# Reshaping a nanobody against a VbhA-domain antitoxin

The target is an antitoxin VbhA domain-containing protein from Sphingomonadaceae, possibly just one domain of it. The site is mostly helical and mixes nonpolar side chains with polar and charged ones.

Target sequence: MNANTPFPAPRPAISAAERARREKAVSFARGSVRYEGGILTDEIERINARFIAGELTTEEFVSAVGASDTARLG

Starting nanobody: QVQLQESGGGLVQAGGSLRLSCAASGSISSFFFMGWYRQAPGKEREFVAGIHIIGGTLYADSVKGRFTISRDNAKNTVYLQMNSLKPEDTAVYYCAVNPEILTEEEFKSSRGAGYWGQGTQVTVSS

The predicted pose of the binder on its target:
Amino acid sequence: MNANTPFPAPRPAISAAERARREKAVSFARGSVRYEGGILTDEIERINARFIAGELTTEEFVSAVGASDTARLG
Amino acid sequence: QVQLQESGGGLVQAGGSLRLSCAASGSISSFFFMGWYRQAPGKEREFVAGIHIIGGTLYADSVKGRFTISRDNAKNTVYLQMNSLKPEDTAVYYCAVNPEILTEEEFKSSRGAGYWGQGTQVTVSS
């Protein structure tokens, strides 16, 4: 065990349907940000990918997004 | 459980502005989507505007350019700034939130809304 904050604990896999729903919702938000003249940061996109993959709960996702200094560039 | 408190409705002349607020409280404090719907007398409830946790927004075509949605995640509050109001905007406006993720289509349809406010009346006179 290292002394740093541990990575999130493993959790049951999400269904393929839930993964697709997460992907569609994230894609919508990405498109909306681009329409407004911005782009999501690399950090936010990494968090998005983990969420879509089922590695984060909704609450963990919201917390991680809130901890990021910027959600987008532009 | 979630309690939603809408405020900011009222009577305003055409061309005027109002700002709606909806504060969420209770045991659930994390919402992917927050948004606004409205229902005019004799009509079905319709989507007005929604905002995703990472800042993405969606507007009904009838309000684009006039209404602006925003959220304050620290206060669990969503806002709707309504400018250039028209008599056709007269309706009961409902706040809606969902702690679960929804697709764009689900949120627009209101079938996926997890929690609804009681509504606030907006009346726009000519």

All structures and outcomes here are computed, so comparisons reflect predicted interface quality rather than measured affinity. Residues are numbered sequentially along each chain, not by an antibody scheme.

The nanobody begins with all three binding loops engaged: CDR1 at target Phe61 and Val62, CDR2 around target Phe28, Ala29 and Glu36, and CDR3 around target Arg21. Each variant is made from, and compared with, the best design so far, called the reference.

## p.Gly56Tyr/p.Ile101Asp

What follows from putting tyrosine in CDR2 and aspartate in CDR3?

Result: The variant scores below the reference and is dropped. No reliable pose is predicted. Binder Gly56 lay close to target Ala29, Ser32 and Val33, while Ile101 rested against target Arg22, Ala25 and Phe51. Crowding by the ring or a charge in a partly nonpolar patch could be responsible.

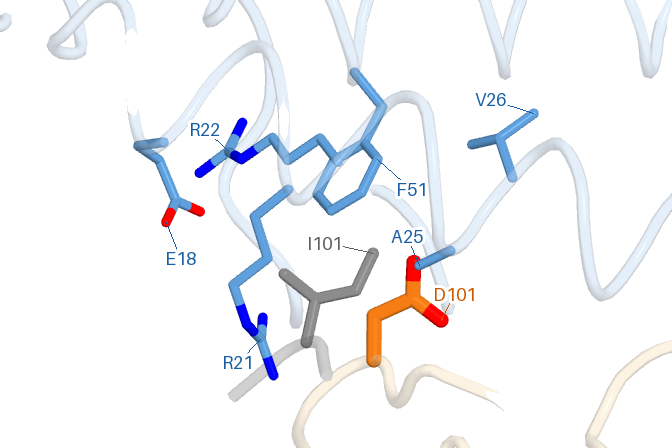
The p.Ile101Asp swap, with the old side chain gray, the new one orange and target residues, including Arg21, Ala25 and Phe51, blue. Only one of the repeated predictions is pictured each time, with dashes for its possible hydrogen bonds; a bond that most other predictions lack is treated as absent in the text.

## p.Leu58Arg/p.Thr103Asn/p.Glu104Asp

How does an arginine in CDR2 fare alongside two polar swaps in CDR3?

Result: It scores about level with the reference, which stays. Binder Arg58 and Asp104 meet target Phe28 as their predecessors did, while Asn103 loses threonine's contact with target Arg21. The contacts with that ring seem to accept varied side chains.

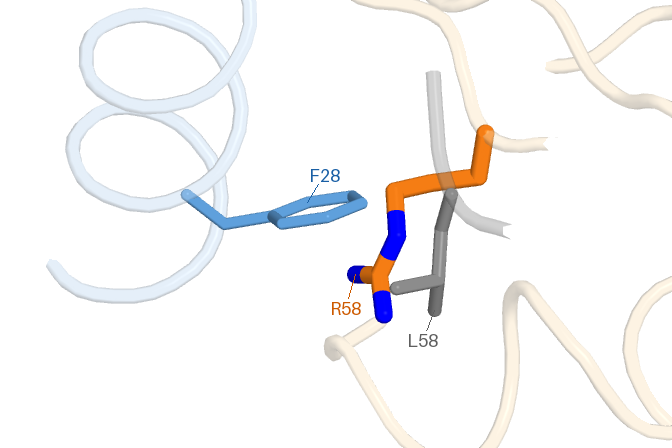
The p.Leu58Arg swap beside target Phe28.

## p.Gly56Leu

What happens when leucine replaces this CDR2 glycine?

Result: This swap scores below the reference and is discarded. Glycine only grazed the target helix, yet with leucine the complex cannot be placed confidently. The position may lack room for a side chain, or need a backbone shape that glycine adopts most easily.

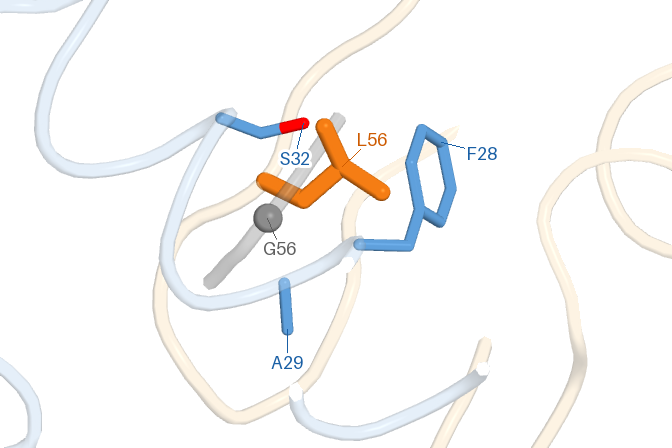
The p.Gly56Leu swap with target Phe28, Ala29 and Ser32.

## p.His52Phe/p.Pro99Leu

How do phenylalanine in CDR2 and leucine in CDR3 compare with the originals?

Result: The scores are much the same, and neither swap is kept. Binder Phe52 retains histidine's contact with target Ala29 and adds target Phe28, while Leu99 stays peripheral. Binder Ile54 gains target Phe61, but binder Ser30 loses target Val62, so gains and losses may cancel.

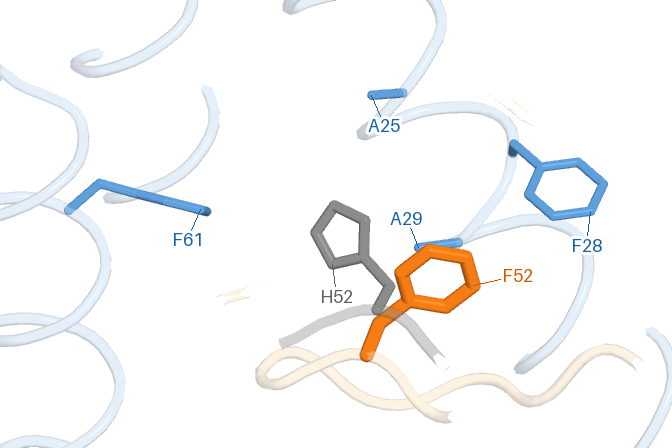
The p.His52Phe swap among target Ala25, Phe28, Ala29 and Phe61.

## p.Ile101Val/p.Leu102His

What comes of shortening one CDR3 side chain and making its neighbor polar?

Result: The variant roughly ties the reference, which stands. Binder Val101 gives up isoleucine's packing and its backbone hydrogen bond to target Arg21. However, binder His102 hydrogen-bonds to target Glu18, Arg21 and Thr58, which a leucine side chain cannot do. These bonds, with new contacts from binder Phe33 and Glu100, plausibly compensate.

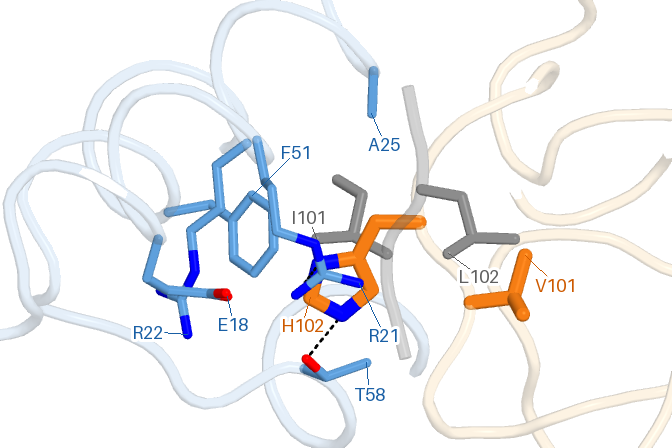
The p.Ile101Val/p.Leu102His swaps with target Glu18, Arg21, Phe51 and Thr58.

## p.Gly56Glu/p.Thr57Met/p.Ile101Pro

Where do glutamate and methionine in CDR2, plus proline in CDR3, leave the design?

Result: It scores below the reference and is set aside, with no dependable pose. Methionine lacks the hydroxyl of binder Thr57, a hydrogen-bond partner of target Glu36, and proline constrains the loop near target Arg21. Still, replacing binder Gly56 has already hurt on its own, so neither companion can be blamed separately.

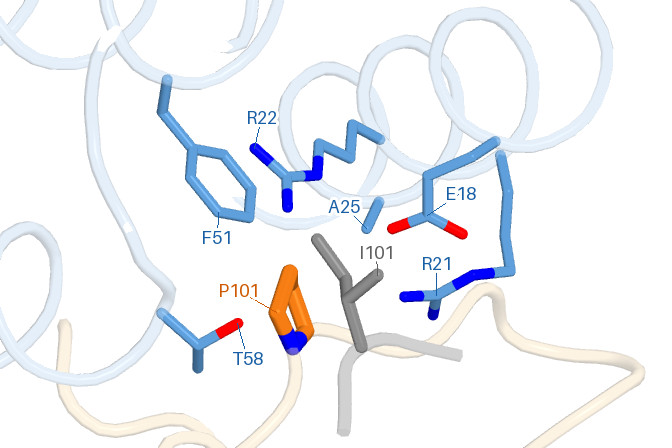
The p.Ile101Pro swap with target Arg21, Ala25, Phe51 and Thr58.

## p.Phe32His/p.Thr103Asp

What is the effect of a polar ring in CDR1 and an acid in CDR3?

Result: The variant scores on a par with the reference and is not adopted. Binder His32 keeps phenylalanine's contact with target Phe61 and also reaches target Val62, suggesting that another ring can serve here. Binder Asp103 only skims target Arg21, where threonine packed, and forms no salt bridge despite the opposite charges.

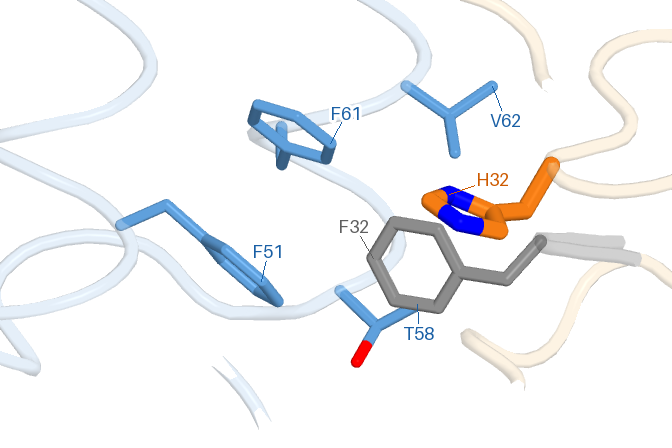
The p.Phe32His swap near target Phe51, Thr58, Phe61 and Val62.

## p.Ile53Glu/p.Gly56Leu/p.Pro99His

How does the design respond to glutamate and leucine in CDR2 with histidine in CDR3?

Result: Together they score below the reference, which is retained. All three original residues touched the target only lightly, and the variant has no trustworthy pose. Binder Leu56 was enough to do this alone, so little can be learned about the other swaps.

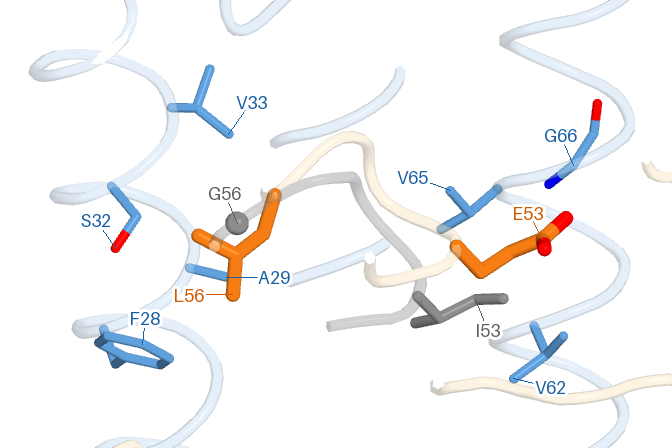
The p.Ile53Glu/p.Gly56Leu swaps with target Ala29, Ser32, Val62 and Val65.

## p.Ile53Leu

Does it matter where this CDR2 side chain branches?

Result: The variant scores far above the reference and replaces it. Isoleucine merely brushed target Phe61 and Val62, whereas binder Leu53 settles against target Val62 and Val65. Branching farther from the backbone seems to fit this nonpolar helix face better.

Other contacts change too. Binder Glu100 gains a salt bridge to target Arg21 and a hydrogen bond to target Thr58, and binder Ile101 reaches target Val26. Binder Thr57 loses its backbone hydrogen bond to target Ser32.

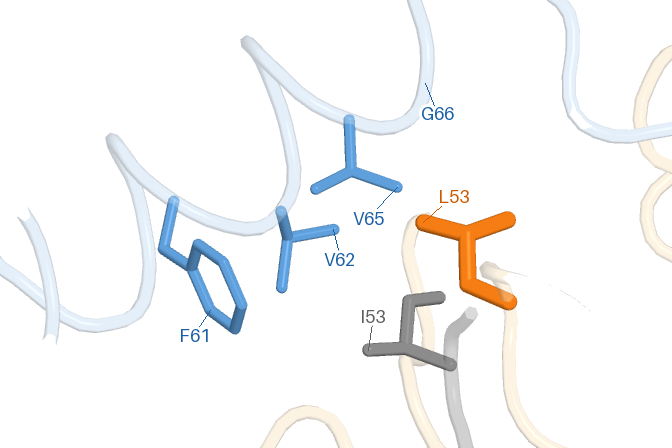
The p.Ile53Leu swap beside target Phe61, Val62, Val65 and Gly66.

## p.His52Phe/p.Gly56Ala

With binder Leu53 in place, what do phenylalanine and alanine do in CDR2?

Result: The pair scores far below the reference and is dropped. No convincing pose emerges. Binder His52 had lain against target Phe28 and Ala29, and phenylalanine was tolerated there earlier. Suspicion therefore falls on binder Ala56, where even a methyl group may be too much.

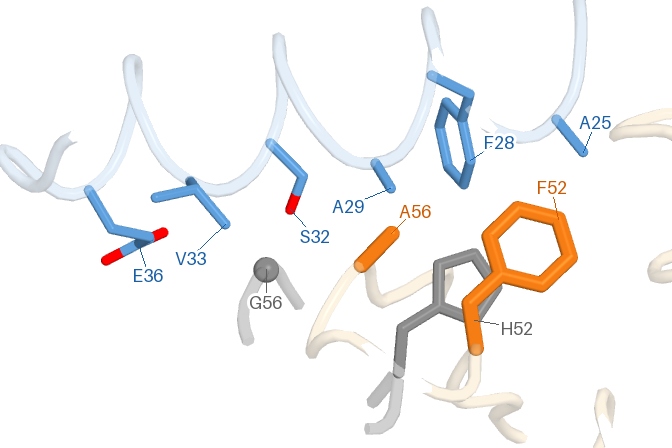
The p.His52Phe/p.Gly56Ala swaps with target Phe28, Ala29, Ser32 and Val33.

## p.Ile54Leu/p.Pro99Tyr/p.Glu104Trp

What does another CDR2 leucine bring when joined by two aromatic residues in CDR3?

Result: This combination scores far below the reference and is not kept. Binder Leu54 holds target Ala29 and Val65 but trades target Leu40 and Ile44 for Phe61. Binder Tyr99 remains marginal, and Trp104 meets target Phe28 as glutamate did.

The pose shifts, with binder His52 and Leu58 leaving target Phe28 and binder Glu100 losing its salt bridge. That rearrangement probably explains the drop, though no single swap can be tied to it.

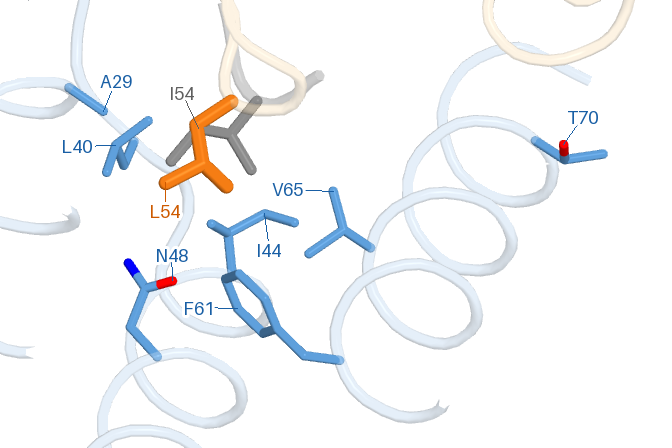
The p.Ile54Leu swap among target Ala29, Leu40, Ile44, Phe61 and Val65.

## p.His52Phe/p.Phe107Leu

What if CDR2 takes a phenylalanine while CDR3 exchanges one for leucine?

Result: The variant scores above the reference, and both swaps are carried forward. Binder Phe52 covers target Phe28 and Ala29, as histidine did, and extends to Ser32. The smaller binder Leu107 still meets target Phe28. Among other adjustments, binder Ile54 trades target Val65 for Val33, and binder Ile101 trades target Ala25 for Thr58.

A nonpolar ring may suit this surface, but earlier variants with Phe52 brought no gain, so any benefit may depend on the accompanying residues.

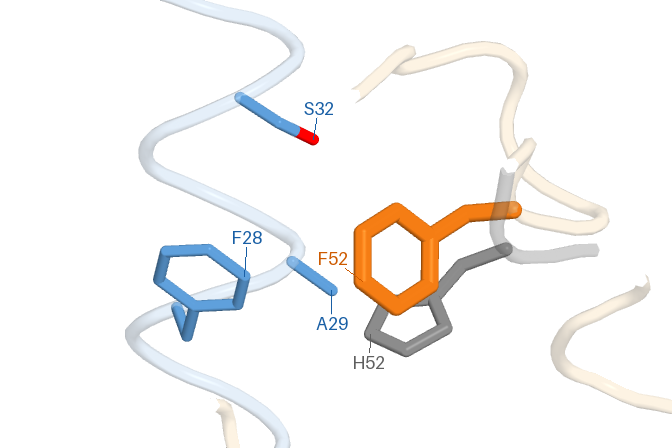
The p.His52Phe swap beside target Phe28, Ala29 and Ser32.

## p.Thr57Gly/p.Glu100Ser

How does trimming a polar side chain in each of CDR2 and CDR3 play out?

Result: The trimmed design scores far below the reference, which stays. Binder Gly57 preserves the backbone hydrogen bond to target Glu36 but loses the side-chain one. Binder Ser100 no longer hydrogen-bonds to target Thr58, presumably being too short. Packing also changes around binder Leu53, Ile54 and Thr103. The missing bonds are likely causes, though their shares are unknown.

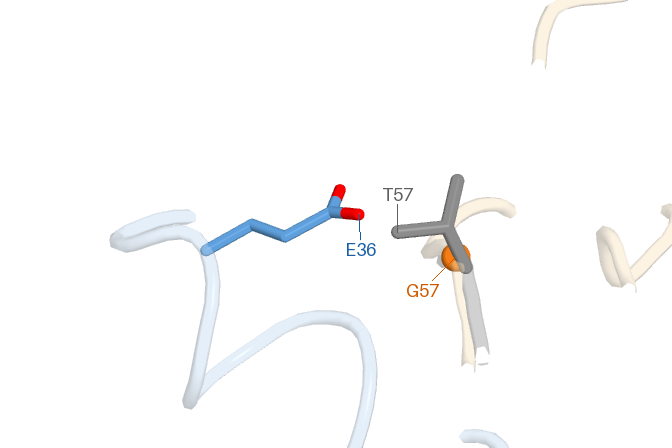
The p.Thr57Gly swap beside target Glu36.

## p.Pro99Glu

What does a negative charge do in place of this CDR3 proline?

Result: The score is essentially unchanged, as is the reference. Like proline, binder Glu99 hardly reaches target Thr58, so its chemistry probably matters little to the interface.

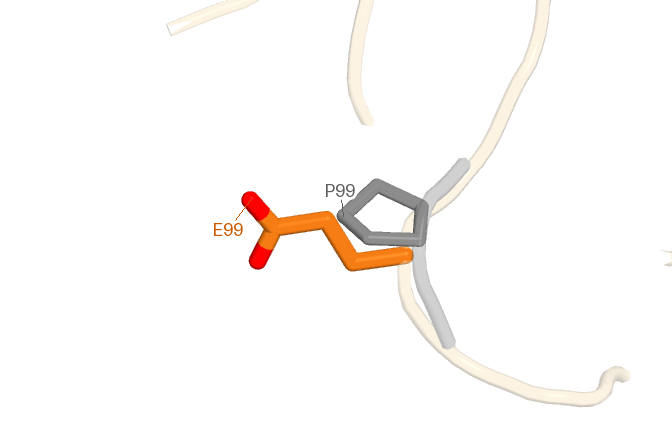
The p.Pro99Glu swap, with no target residue near enough to draw.

## p.Phe32Tyr/p.Ile101Pro/p.Leu102Pro

How do a CDR1 tyrosine and two consecutive CDR3 prolines fare?

Result: They score above the reference, and all three are kept. Binder Tyr32 adds target Val62 to the ring's contacts with Ala29 and Phe61. Binder Pro101 retains the backbone hydrogen bond to target Arg21 and packing against Phe51 and Phe61, exchanging target Thr58 for Ala25. Binder Pro102, like leucine, makes only glancing contact. Binder Leu53, Leu58 and Glu100 also gain packing.

The prolines may steady a useful loop shape, but no swap is tested alone. Pro101's earlier appearance in a lower-scoring variant now points more toward its CDR2 companions there.

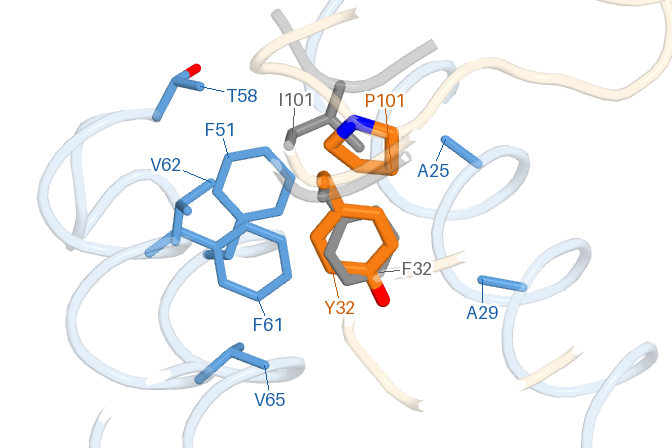
The p.Phe32Tyr/p.Ile101Pro swaps with target Ala25, Ala29, Phe51, Phe61 and Val62.

## p.Pro99Ser

What changes when a small, more flexible residue takes this CDR3 position?

Result: The variant scores about even with the reference and is not adopted. Binder Ser99 only grazes target Thr58 and Val62, just as proline did, consistent with a tolerant position at the rim.

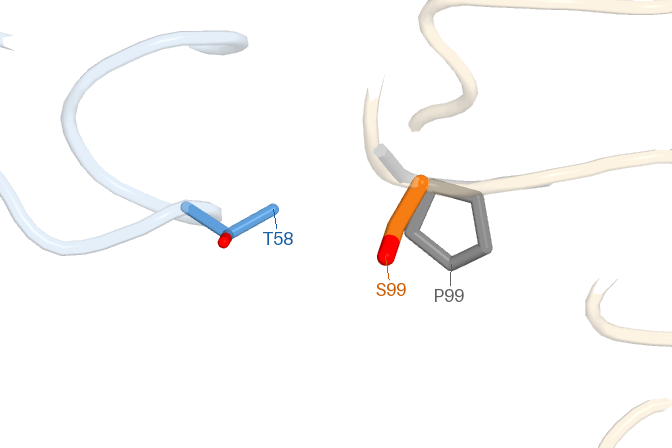
The p.Pro99Ser swap near target Thr58.

## p.Gly55Asp/p.Gly56Lys

What happens when opposite charges replace two adjacent CDR2 glycines?

Result: The variant scores far below the reference and is discarded. Binder Asp55 finds no stable partner, although glycine lay near target Glu36 and Arg72, and Lys56 only brushes target Ala29 and Val33. Binder Phe52 loses target Ser32, Ile54 loses target Ala71, and Pro101 loses its backbone hydrogen bond to target Arg21. Added side chains may distort this turn and unsettle the wider interface.

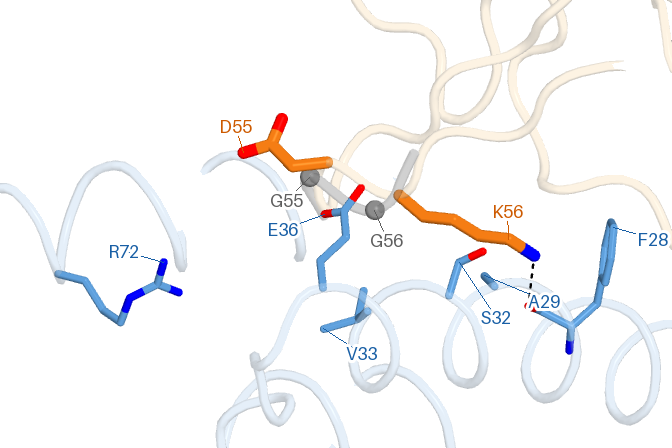
The p.Gly55Asp/p.Gly56Lys swaps with target Ala29, Val33, Glu36 and Arg72.

## The resulting design

The best design overall carries p.Phe32Tyr/p.His52Phe/p.Ile53Leu/p.Ile101Pro/p.Leu102Pro/p.Phe107Leu. It scores far above the starting nanobody, and its interface is predicted with confidence.

Final sequence: QVQLQESGGGLVQAGGSLRLSCAASGSISSFYFMGWYRQAPGKEREFVAGIFLIGGTLYADSVKGRFTISRDNAKNTVYLQMNSLKPEDTAVYYCAVNPEPPTEEELKSSRGAGYWGQGTQVTVSS

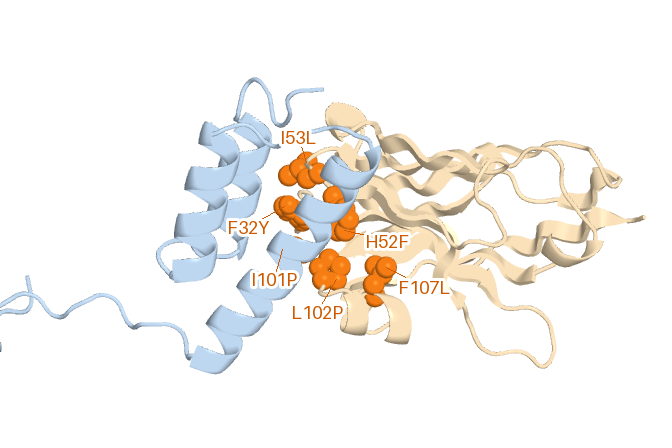
The whole final complex, with the target pale blue, the binder pale orange and side chains that differ from the start as orange spheres.

## What this target wants from a binder

The predictions favor well-fitted nonpolar side chains on the target's helices. Leucine at binder position 53, against target Val62 and Val65, is the only gain traced to a single swap. The favored design also sets binder Tyr32 against target Phe61, keeps Ile54 by target Val33 and Leu40, and gathers Phe52, Leu58 and Leu107 around target Phe28. At binder position 101, isoleucine or proline supplies packing against target Phe51 and a backbone hydrogen bond to target Arg21.

Around this core, the predictions favor polar groups that reach their partners: binder Thr57 for target Glu36, and binder Glu100 and Glu106 for target Arg21. Binder position 99 accepts several residues without benefit.

Above all, they favor keeping glycine at binder position 56, since every variant replacing it scores below its reference. They also argue against trimming binder Thr57 and Glu100 together, or combining Leu54 with bulky aromatics at binder positions 99 and 104.